Interviewer: The target is a DUF995 domain-containing protein from Caulobacteraceae: MLFATLTAALMLQAAPTAADLAPAFGNTLLSTYPDGRTARMWLQPAGRFEGRGRRGGLSSGVWRVRDGQVCFSQRRPVPLPGSFCTPIVKGGVGTAWTAKAVTGETIRVQLVAGR

The starting nanobody, numbered sequentially along its chain, is: QLQLVESGGGLVQPGGSLRLSCEASGFTFSLLDFGWYRQAPGKQRELVAFIFTDGSTNYADSVKGRFTISRDNAKNTVYLQMNSLRPEDTAIYYCAAVERGPFEADVYWGKGTPVTVSS

A model of the two together, with the target as the first chain:
């Protein structure tokens, strides 16, 4: 999968789909916060996820794709209302990007090999 | 140290009212979502009311129209106004603070405040 933005003014990229999440299966979405703490998420093909927050809290729930976004609905440790969606970023292991937490913090996310 | 302290529980007659408070310390309060959950004996802990950082709310169907969640960011406090109380509202009420990342959330709990609705 080529993730190229240098000629974006001349090229129209196709919107991401659920297939673009396949590189994450079996691997880790690693989030690094400005203070150096990390969080981890593991996506599974059957629409399930597990996570470990920056303070070590464990979570799990389901995900689904909608309009180029992956949306998470946490079920454990307790159900949280609603879902949270973030844009799908195309690319394999090594791909990195930034996301914003609800706090306004800029979070570096990277797809890393292994669990 | 992260801490949530609930207060305002007690014994009340059916049809009565209580106001629960949850004071948070050791957090940046304005950056958190909060929820009230309750647990009756022999049952799982269930969502009662939830308030997001932007002030929007969500309620369990069983409490809509009777309970109101609110937050005061200046006092680092979340409230649950409970009106028209029924015996089935009897439970230990827990404050939860929710610290969201880009994908996941950490949930922190208070010790709970008991509410008994009984004649």
């Amino acid at each position: 999968m080529l993730f190229a933005t240098l000629t974006a003014a001349l090229m129209l990229q196709a919107a991401p789909t659920a297939a673009d999440l396949a590189p994450a299966f079996g691997n880790t979405l690693l989030s690094t916060y400005p203070d150096g703490r990390t969080a981890r998420m593991w996506l599974q093909p059957a629409g399930r996820f597990e996570g470990r927050g920056r303070r070590g809290g464990l979570s799990s729930g389901v995900w689904r794709v909608r309009d180029g976004q992956v949306c998470f609905s946490q079920r454990r440790p307790v159900p949280l209302p609603g879902s949270f969606c973030t844009p799908i970023v195309k690319g394999g292991v090594g791909t990195a990007w930034t996301a914003k937490a609800v706090t306004g913090e800029t979070i570096r996310v990277q797809l890393v090999a292994g669990r | 140290q992260l801490q949530l302290v609930e207060s305002g529980g007690g014994l009340v007659q059916p049809g009565g009212s209580l106001r629960l408070s949850c004071e948070a310390s050791g957090f940046t309060f304005s950056l958190l979502d909060f929820g009230w959950y309750r647990q009756a004996p022999g049952k799982q802990r269930e969502l009662v009311a939830f308030i997001f950082t932007d002030g929007s709310t969500n309620y369990a169907d069983s409490v809509k129209g009777r309970f109101t969640i609110s937050r005061d960011n200046a006092k680092n406090t979340v409230y649950l106004q409970m009106n028209s109380l029924r015996p089935e509202d009897t439970a230990i009420y827990y404050c939860a603070a929710v610290e969201r990342g880009p994908f996941e959330a950490d949930v922190y709990w208070g010790k709970g405040t008991p509410v008994t609705v009984s004649s």

Every structure here, and every gain, loss or neutral effect, is computed rather than measured.

In the first round, is binding lower or higher after the binder replacements Phe103→Met/Ala105→Leu?

Designer: Lower, by the prediction. In CDR3, Phe103 nestles among the target's Met41, Phe72, Thr86 and Val109, whereas methionine reaches only target Leu29 and Thr86. Leu105 meets target Gln74 and Leu80 but lacks alanine's backbone hydrogen bond to Gln74. Losing the ring may leave a hydrophobic pocket underfilled, though either replacement could be responsible.

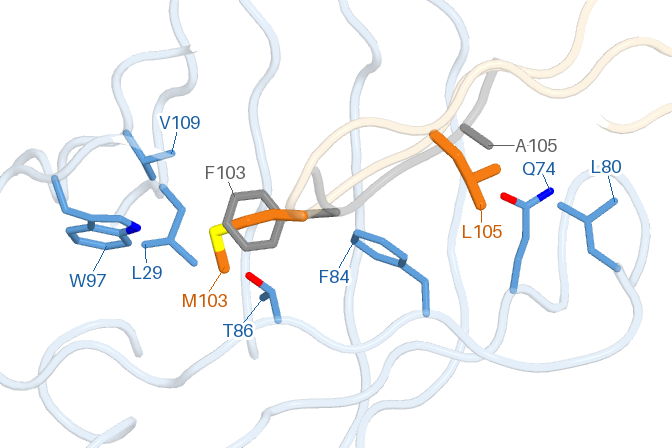
Phe103→Met/Ala105→Leu near target Leu29, Gln74, Leu80 and Thr86, with old side chains gray, new ones orange and target residues blue. Here and below, any dashes link polar atoms that lie close in one sampled model; the text counts only contacts that most of the models share.

Interviewer: Does the Phe50→Val variant hold onto the target as well as the starting design?

Designer: No, it is predicted to hold on far less well. This CDR2 position touches target Pro81 with either side chain, while binder Glu104 loses contact with target Gly53. Aromatic rings stack well against proline, and the small valine probably cannot supply the same broad surface.

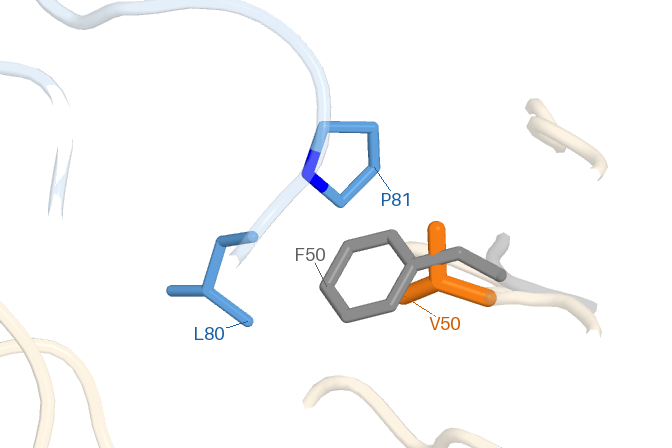
Phe50→Val beside target Leu80 and Pro81.

Interviewer: What would you expect from Leu31→Gly/Glu99→Leu?

Designer: Expect stronger binding, probably, so this becomes the current lead. In CDR1, Leu31 rests against target Thr103, while glycine only grazes target Val102. In CDR3, position 99 gives up salt bridges to target Arg54 and Arg55 for a light touch on Thr103. Further along, binder Pro102 gains contact with target Ala99, binder Phe103 with target Trp97, and binder Glu104 hydrogen-bonds to the target's Arg54 backbone. The loop may seat better as a whole.

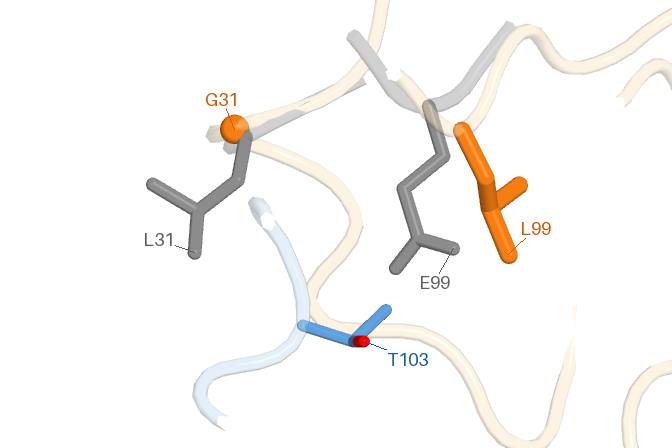
Leu31→Gly/Glu99→Leu near target Thr103, with the old binder laid onto the new pose.

Interviewer: Is Arg100→Ala/Pro102→Asn worth pursuing on that background?

Designer: No, predicted binding is far worse, and the variant cannot be placed reliably on the target. In the current lead, Arg100 lies against target Phe84 and Val102 and hydrogen-bonds with the backbones of Pro81 and Val102. Binder Pro102 fits against target Thr86, Ala99 and Ile107. Removing a long anchoring side chain and a rigid proline together may undo the loop's shape, but their effects cannot be separated.

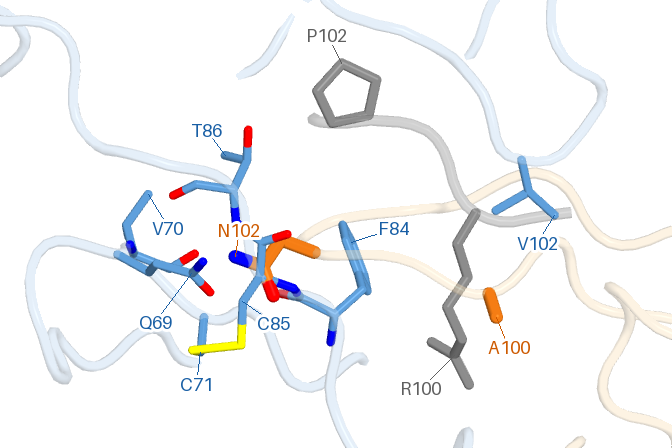
Arg100→Ala/Pro102→Asn laid onto the earlier pose, near target Phe84, Thr86 and Val102.

Interviewer: How does Ala105→Ile look for binding?

Designer: Promising: modelled binding improves, and this becomes the current lead. Alanine touches target Phe84, while isoleucine reaches target Phe49 and Gln74. The larger, branched hydrophobic side chain plausibly fills space against these strands that a methyl group leaves open.

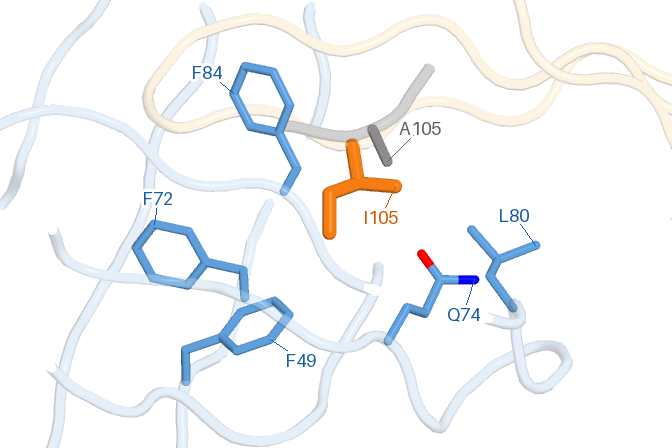
Ala105→Ile among target Phe49, Phe72, Gln74, Leu80 and Phe84.

Interviewer: Is the Leu99→Glu variant going to bind the target worse?

Designer: Yes, it is predicted to. Restoring glutamate restores its salt bridges to target Arg54 and Arg55, but binder Asp106 loses its own to Arg55. Binder positions 27 and 99 also let go of target Thr103, and binder Arg100 stops resting against target Val102. My inference is that the acids compete for the same arginine, so the added charge does not repay the lost packing.

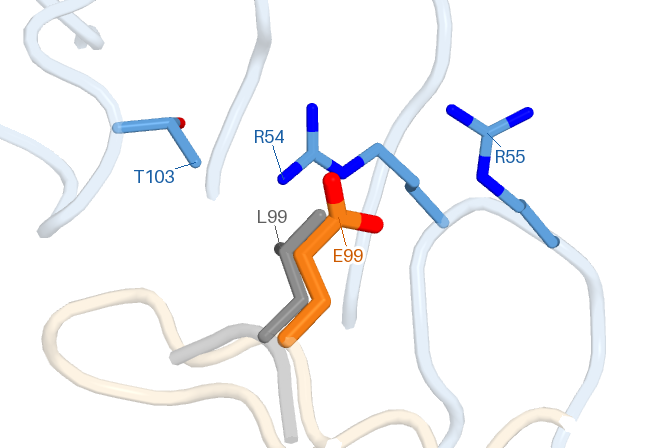
Leu99→Glu beside target Arg54, Arg55 and Thr103.

Interviewer: Is binding lower or higher after Glu104→Ile?

Designer: Lower, as computed. In the current lead, Glu104 hydrogen-bonds to target Tyr33 and the Arg54 backbone, and forms a salt bridge with Arg54. Isoleucine still fits against target Tyr33, Ala39 and Gly53 but can make none of those polar bonds. Binder Asp106 picks up a salt bridge to target Arg54, apparently without making up the difference.

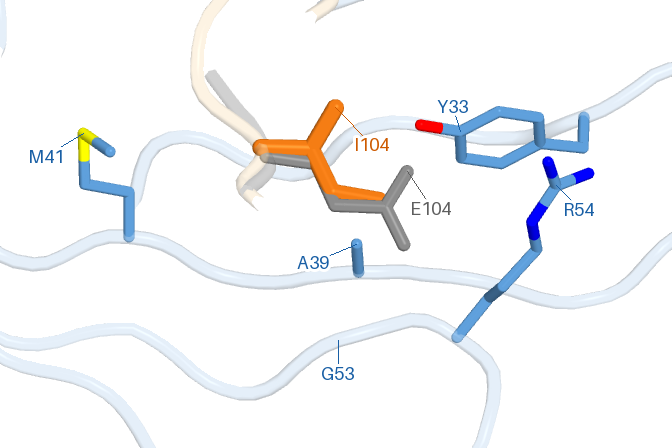
Glu104→Ile among target Tyr33, Ala39, Gly53 and Arg54.

Interviewer: Does Glu104→Gly/Val107→Glu hold on as well as the current lead?

Designer: No, its predicted grip is weaker. Gly104 loses glutamate's polar bonds and merely brushes target Ala39 and Met41. Further along CDR3, Glu107 keeps the backbone hydrogen bond to target Arg55, but exchanges valine's contact with target Leu80 for one with Pro77 and a hydrogen bond to Gln74. The loss at 104 is a likely cause, although this round does not isolate it.

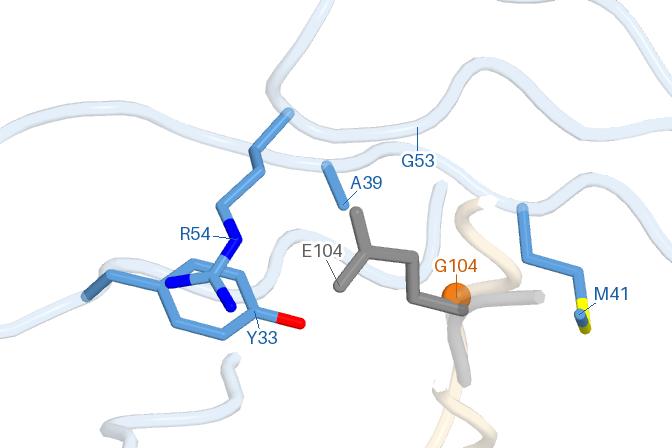
Glu104→Gly near target Tyr33, Ala39, Met41 and Arg54.

Interviewer: What would you expect if Arg100→Trp were applied?

Designer: Expect roughly unchanged binding, so arginine stays. Tryptophan preserves the contacts with target Phe84 and Val102 and the backbone hydrogen bond with Val102, and also reaches target Leu80. That suggests a large packing surface matters more here than positive charge.

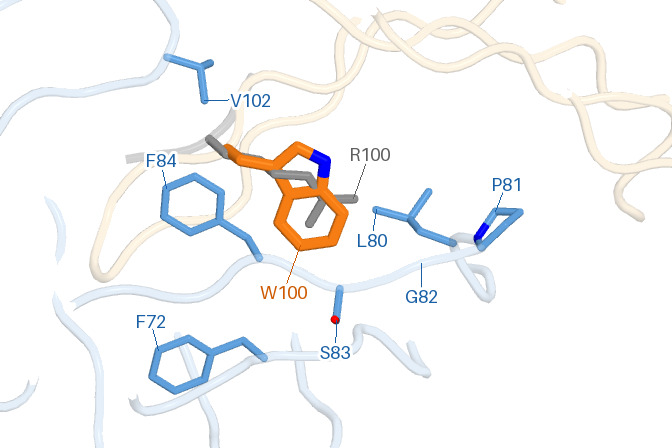
Arg100→Trp near target Leu80, Pro81, Phe84 and Val102.

Interviewer: Is Gly101→Arg/Tyr108→Leu worth pursuing for binding?

Designer: No, it is predicted to bind worse. Where glycine makes only faint contact, Arg101 lies against target Tyr33, Ala101 and Ile107 and forms a salt bridge with target Glu105, but it also approaches the like-charged target Arg54. At the end of CDR3, Leu108 loses tyrosine's hydrogen bond and most of its contact with target Arg55. Charge repulsion, the missing tyrosine or both could outweigh the gains.

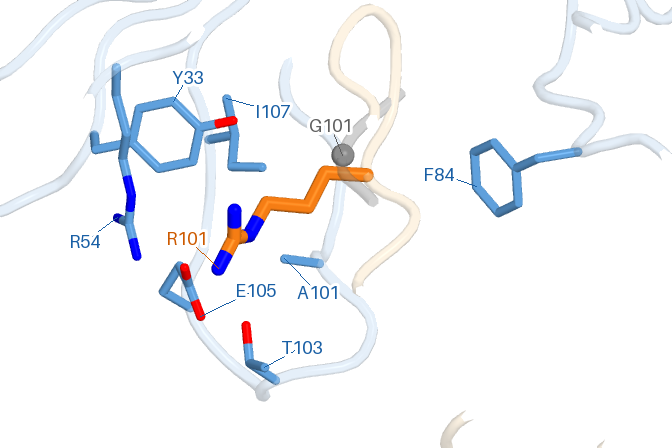
Gly101→Arg among target Tyr33, Arg54, Ala101, Glu105 and Ile107.

Interviewer: How does Ile105→Pro look?

Designer: Very poor; computed binding deteriorates sharply. Both side chains touch target Phe49 and Gln74, so the contacts do not explain it. Proline restricts the backbone and removes its amide hydrogen, which might strain this part of CDR3.

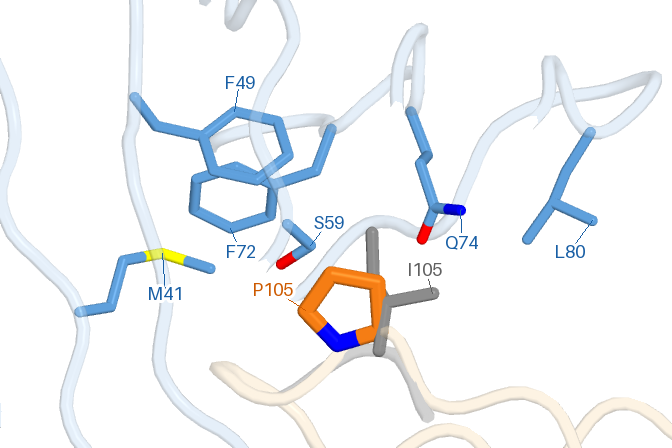
Ile105→Pro near target Phe49, Phe72, Gln74 and Leu80.

Interviewer: Is Glu104→Ile/Tyr108→Asp going to bind worse?

Designer: Yes, worse in the prediction. Ile104 again keeps packing while forfeiting the polar bonds to target Tyr33 and Arg54. Asp108 forms a salt bridge with target Arg55 in place of tyrosine's hydrogen bond and packing, and binder Val107 loses its backbone hydrogen bond to that arginine. The new charge pair does not appear to rescue isoleucine at 104.

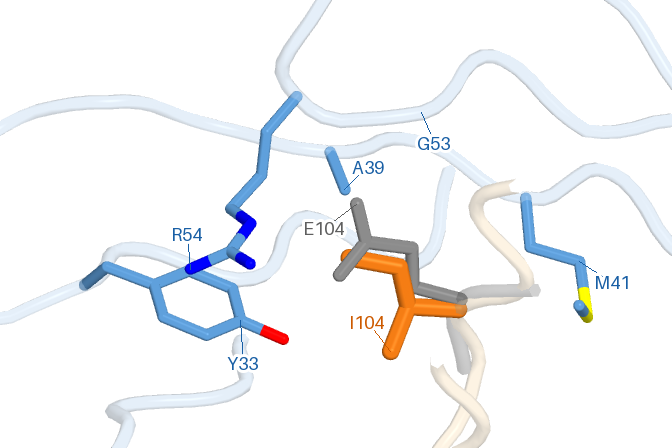
Glu104→Ile beside target Tyr33, Ala39, Met41 and Arg54.

Interviewer: Is binding lower or higher after Phe27→Thr?

Designer: Neither; the prediction is essentially the same, and the current lead stands. This CDR1 phenylalanine leans on target Thr103, which threonine hardly reaches. That contact seems to contribute little on its own.

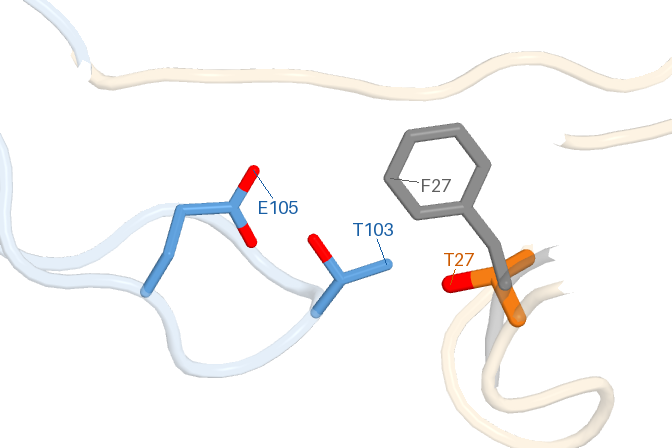
Phe27→Thr near target Thr103 and Glu105.

Interviewer: Does the Leu99→Phe variant still hold on as well?

Designer: Yes, about as well, as modelled. Phenylalanine keeps leucine's contact with target Thr103 and extends to target Tyr33 and Arg54. Either hydrophobic side chain seems acceptable, but the extra surface brings no clear benefit, so leucine remains.

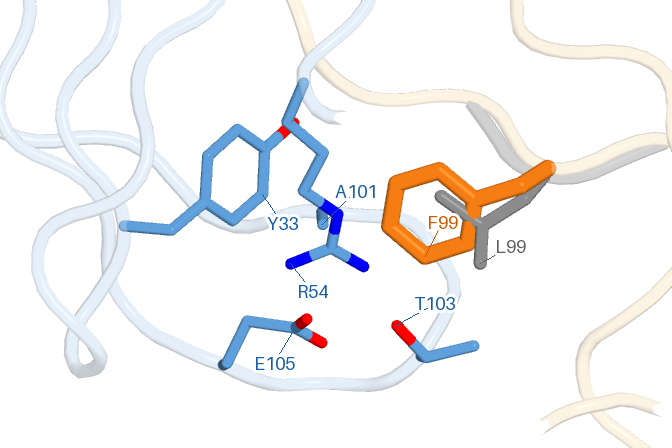
Leu99→Phe among target Tyr33, Arg54 and Thr103.

Interviewer: What would you expect from Val98→Trp?

Designer: Expect much weaker binding. At the base of CDR3, valine sits against target Leu80, and tryptophan adds target Gln74 and Val78. Some neighbours gain contacts too, but the binder's framework Tyr37 loses its hydrogen bond to the target's Pro79 backbone, and binder Phe52 and Val107 lose touch with target Gly82 and Leu80 respectively. The bulky ring probably disturbs how this target loop lies against the nanobody.

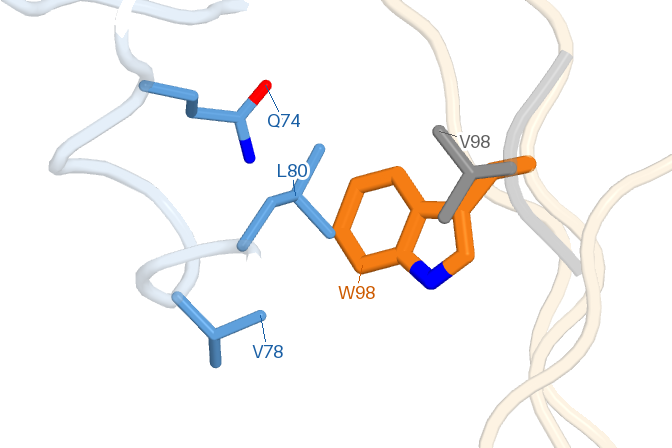
Val98→Trp beside target Gln74, Val78 and Leu80.

Interviewer: Is Gly31→Asp worth pursuing?

Designer: Not for binding, which is predicted to be about the same, so glycine stays. Glycine skims target Val102, and aspartate only skims target Val102 and Thr103. The position appears peripheral enough to tolerate a charge.

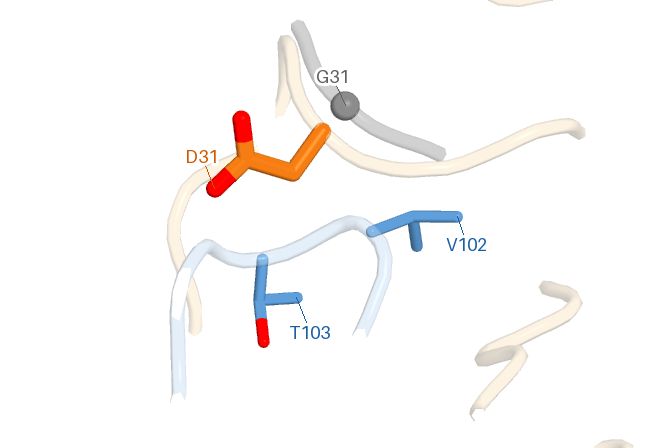
Gly31→Asp near target Val102 and Thr103.

Interviewer: How does Glu104→Phe look for binding?

Designer: Poor; predicted binding falls. The ring meets target Tyr33 and Ala101, but the hydrogen bond to Tyr33 and the polar bonds to target Arg54 are gone. Binder Pro102 and Phe103 pick up contacts with target Phe84 and Val70 respectively. As with isoleucine, hydrophobic contact seems an inadequate substitute for a well-placed carboxylate.

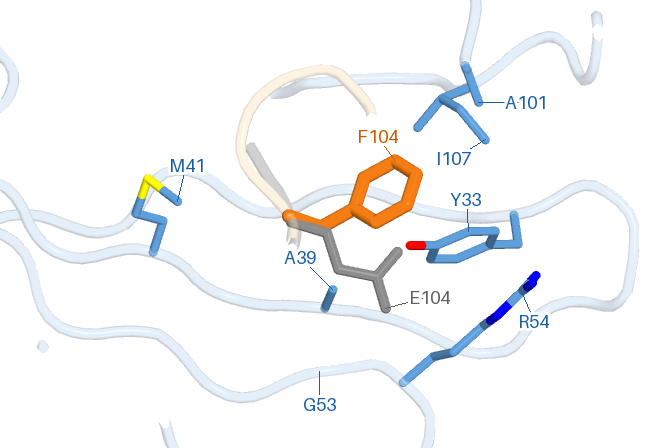
Glu104→Phe among target Tyr33, Ala39, Arg54 and Ala101.

Interviewer: Is the Gly101→Leu variant going to bind worse?

Designer: No, better by the prediction, and it becomes the current lead. Glycine only brushes target Tyr33, Phe84 and Ala101, whereas leucine settles against Tyr33. Binder Arg100 trades its hold on target Val102 for a hydrogen bond to the Pro81 backbone. Binder Glu104 stops pressing against target Tyr33 but keeps the hydrogen bond, and binder Asp106 gains a salt bridge to target Arg54. Leucine plausibly fills the gap without the repulsion that arginine risks there.

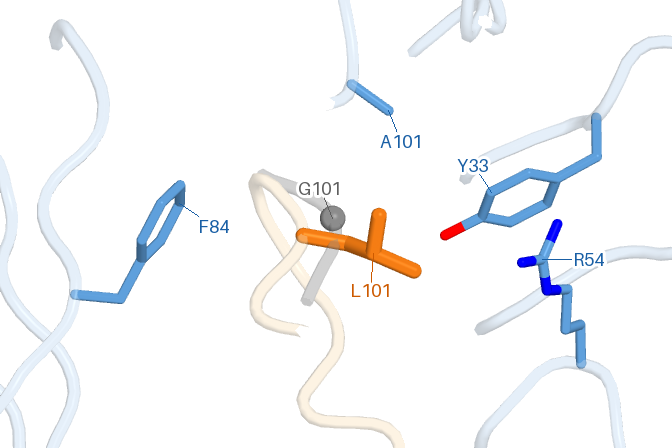
Gly101→Leu among target Tyr33, Arg54, Phe84 and Ala101.

Interviewer: Which design comes out best overall?

Designer: The one carrying Leu31→Gly/Glu99→Leu/Gly101→Leu/Ala105→Ile. It is predicted to bind far better than the start, with a confidently modelled interface: QLQLVESGGGLVQPGGSLRLSCEASGFTFSGLDFGWYRQAPGKQRELVAFIFTDGSTNYADSVKGRFTISRDNAKNTVYLQMNSLRPEDTAIYYCAAVLRLPFEIDVYWGKGTPVTVSS

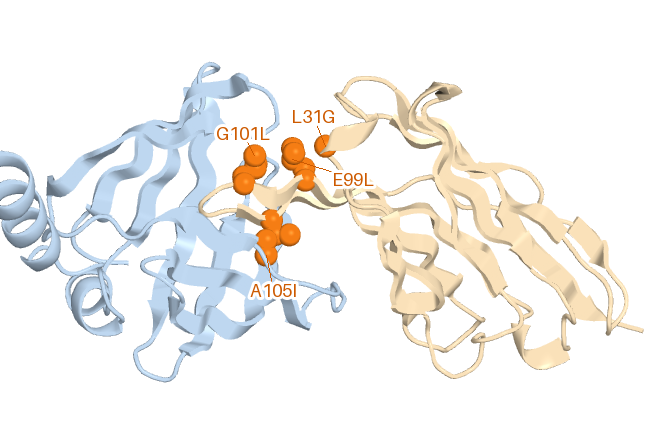
The whole final complex, with the target pale blue, the binder pale orange and side chains that differ from the start as orange spheres.

Interviewer: So what does this target want from a binder?

Designer: The predictions favor a CDR3 that lays hydrophobic side chains against the target's strands: Leu101 on target Tyr33, Pro102 by target Thr86 and Ile107, Phe103 among target Met41, Phe72 and Trp97, and Ile105 by target Gln74. Binder position 99 accepts leucine or phenylalanine, and position 100 a large side chain such as arginine or tryptophan.

They also favor precisely placed acids. Binder Glu104 bonds to target Tyr33 and the Arg54 backbone, while binder Asp106 pairs with target Arg54 and Arg55. The target's loop from Val78 to Gly82 is cradled by the binder's aromatic Tyr37, Phe50, Phe52 and Trp109, with a compact Val98 alongside. Binder positions 27 and 31 look more forgiving.

On the binder, the predictions argue against valine at 50, tryptophan at 98, glutamate at 99, a hydrophobic residue at 104, proline at 105, and giving up Arg100 and Pro102 together. Added salt bridges or bulk seem to help only when they are worth more than the contacts they displace.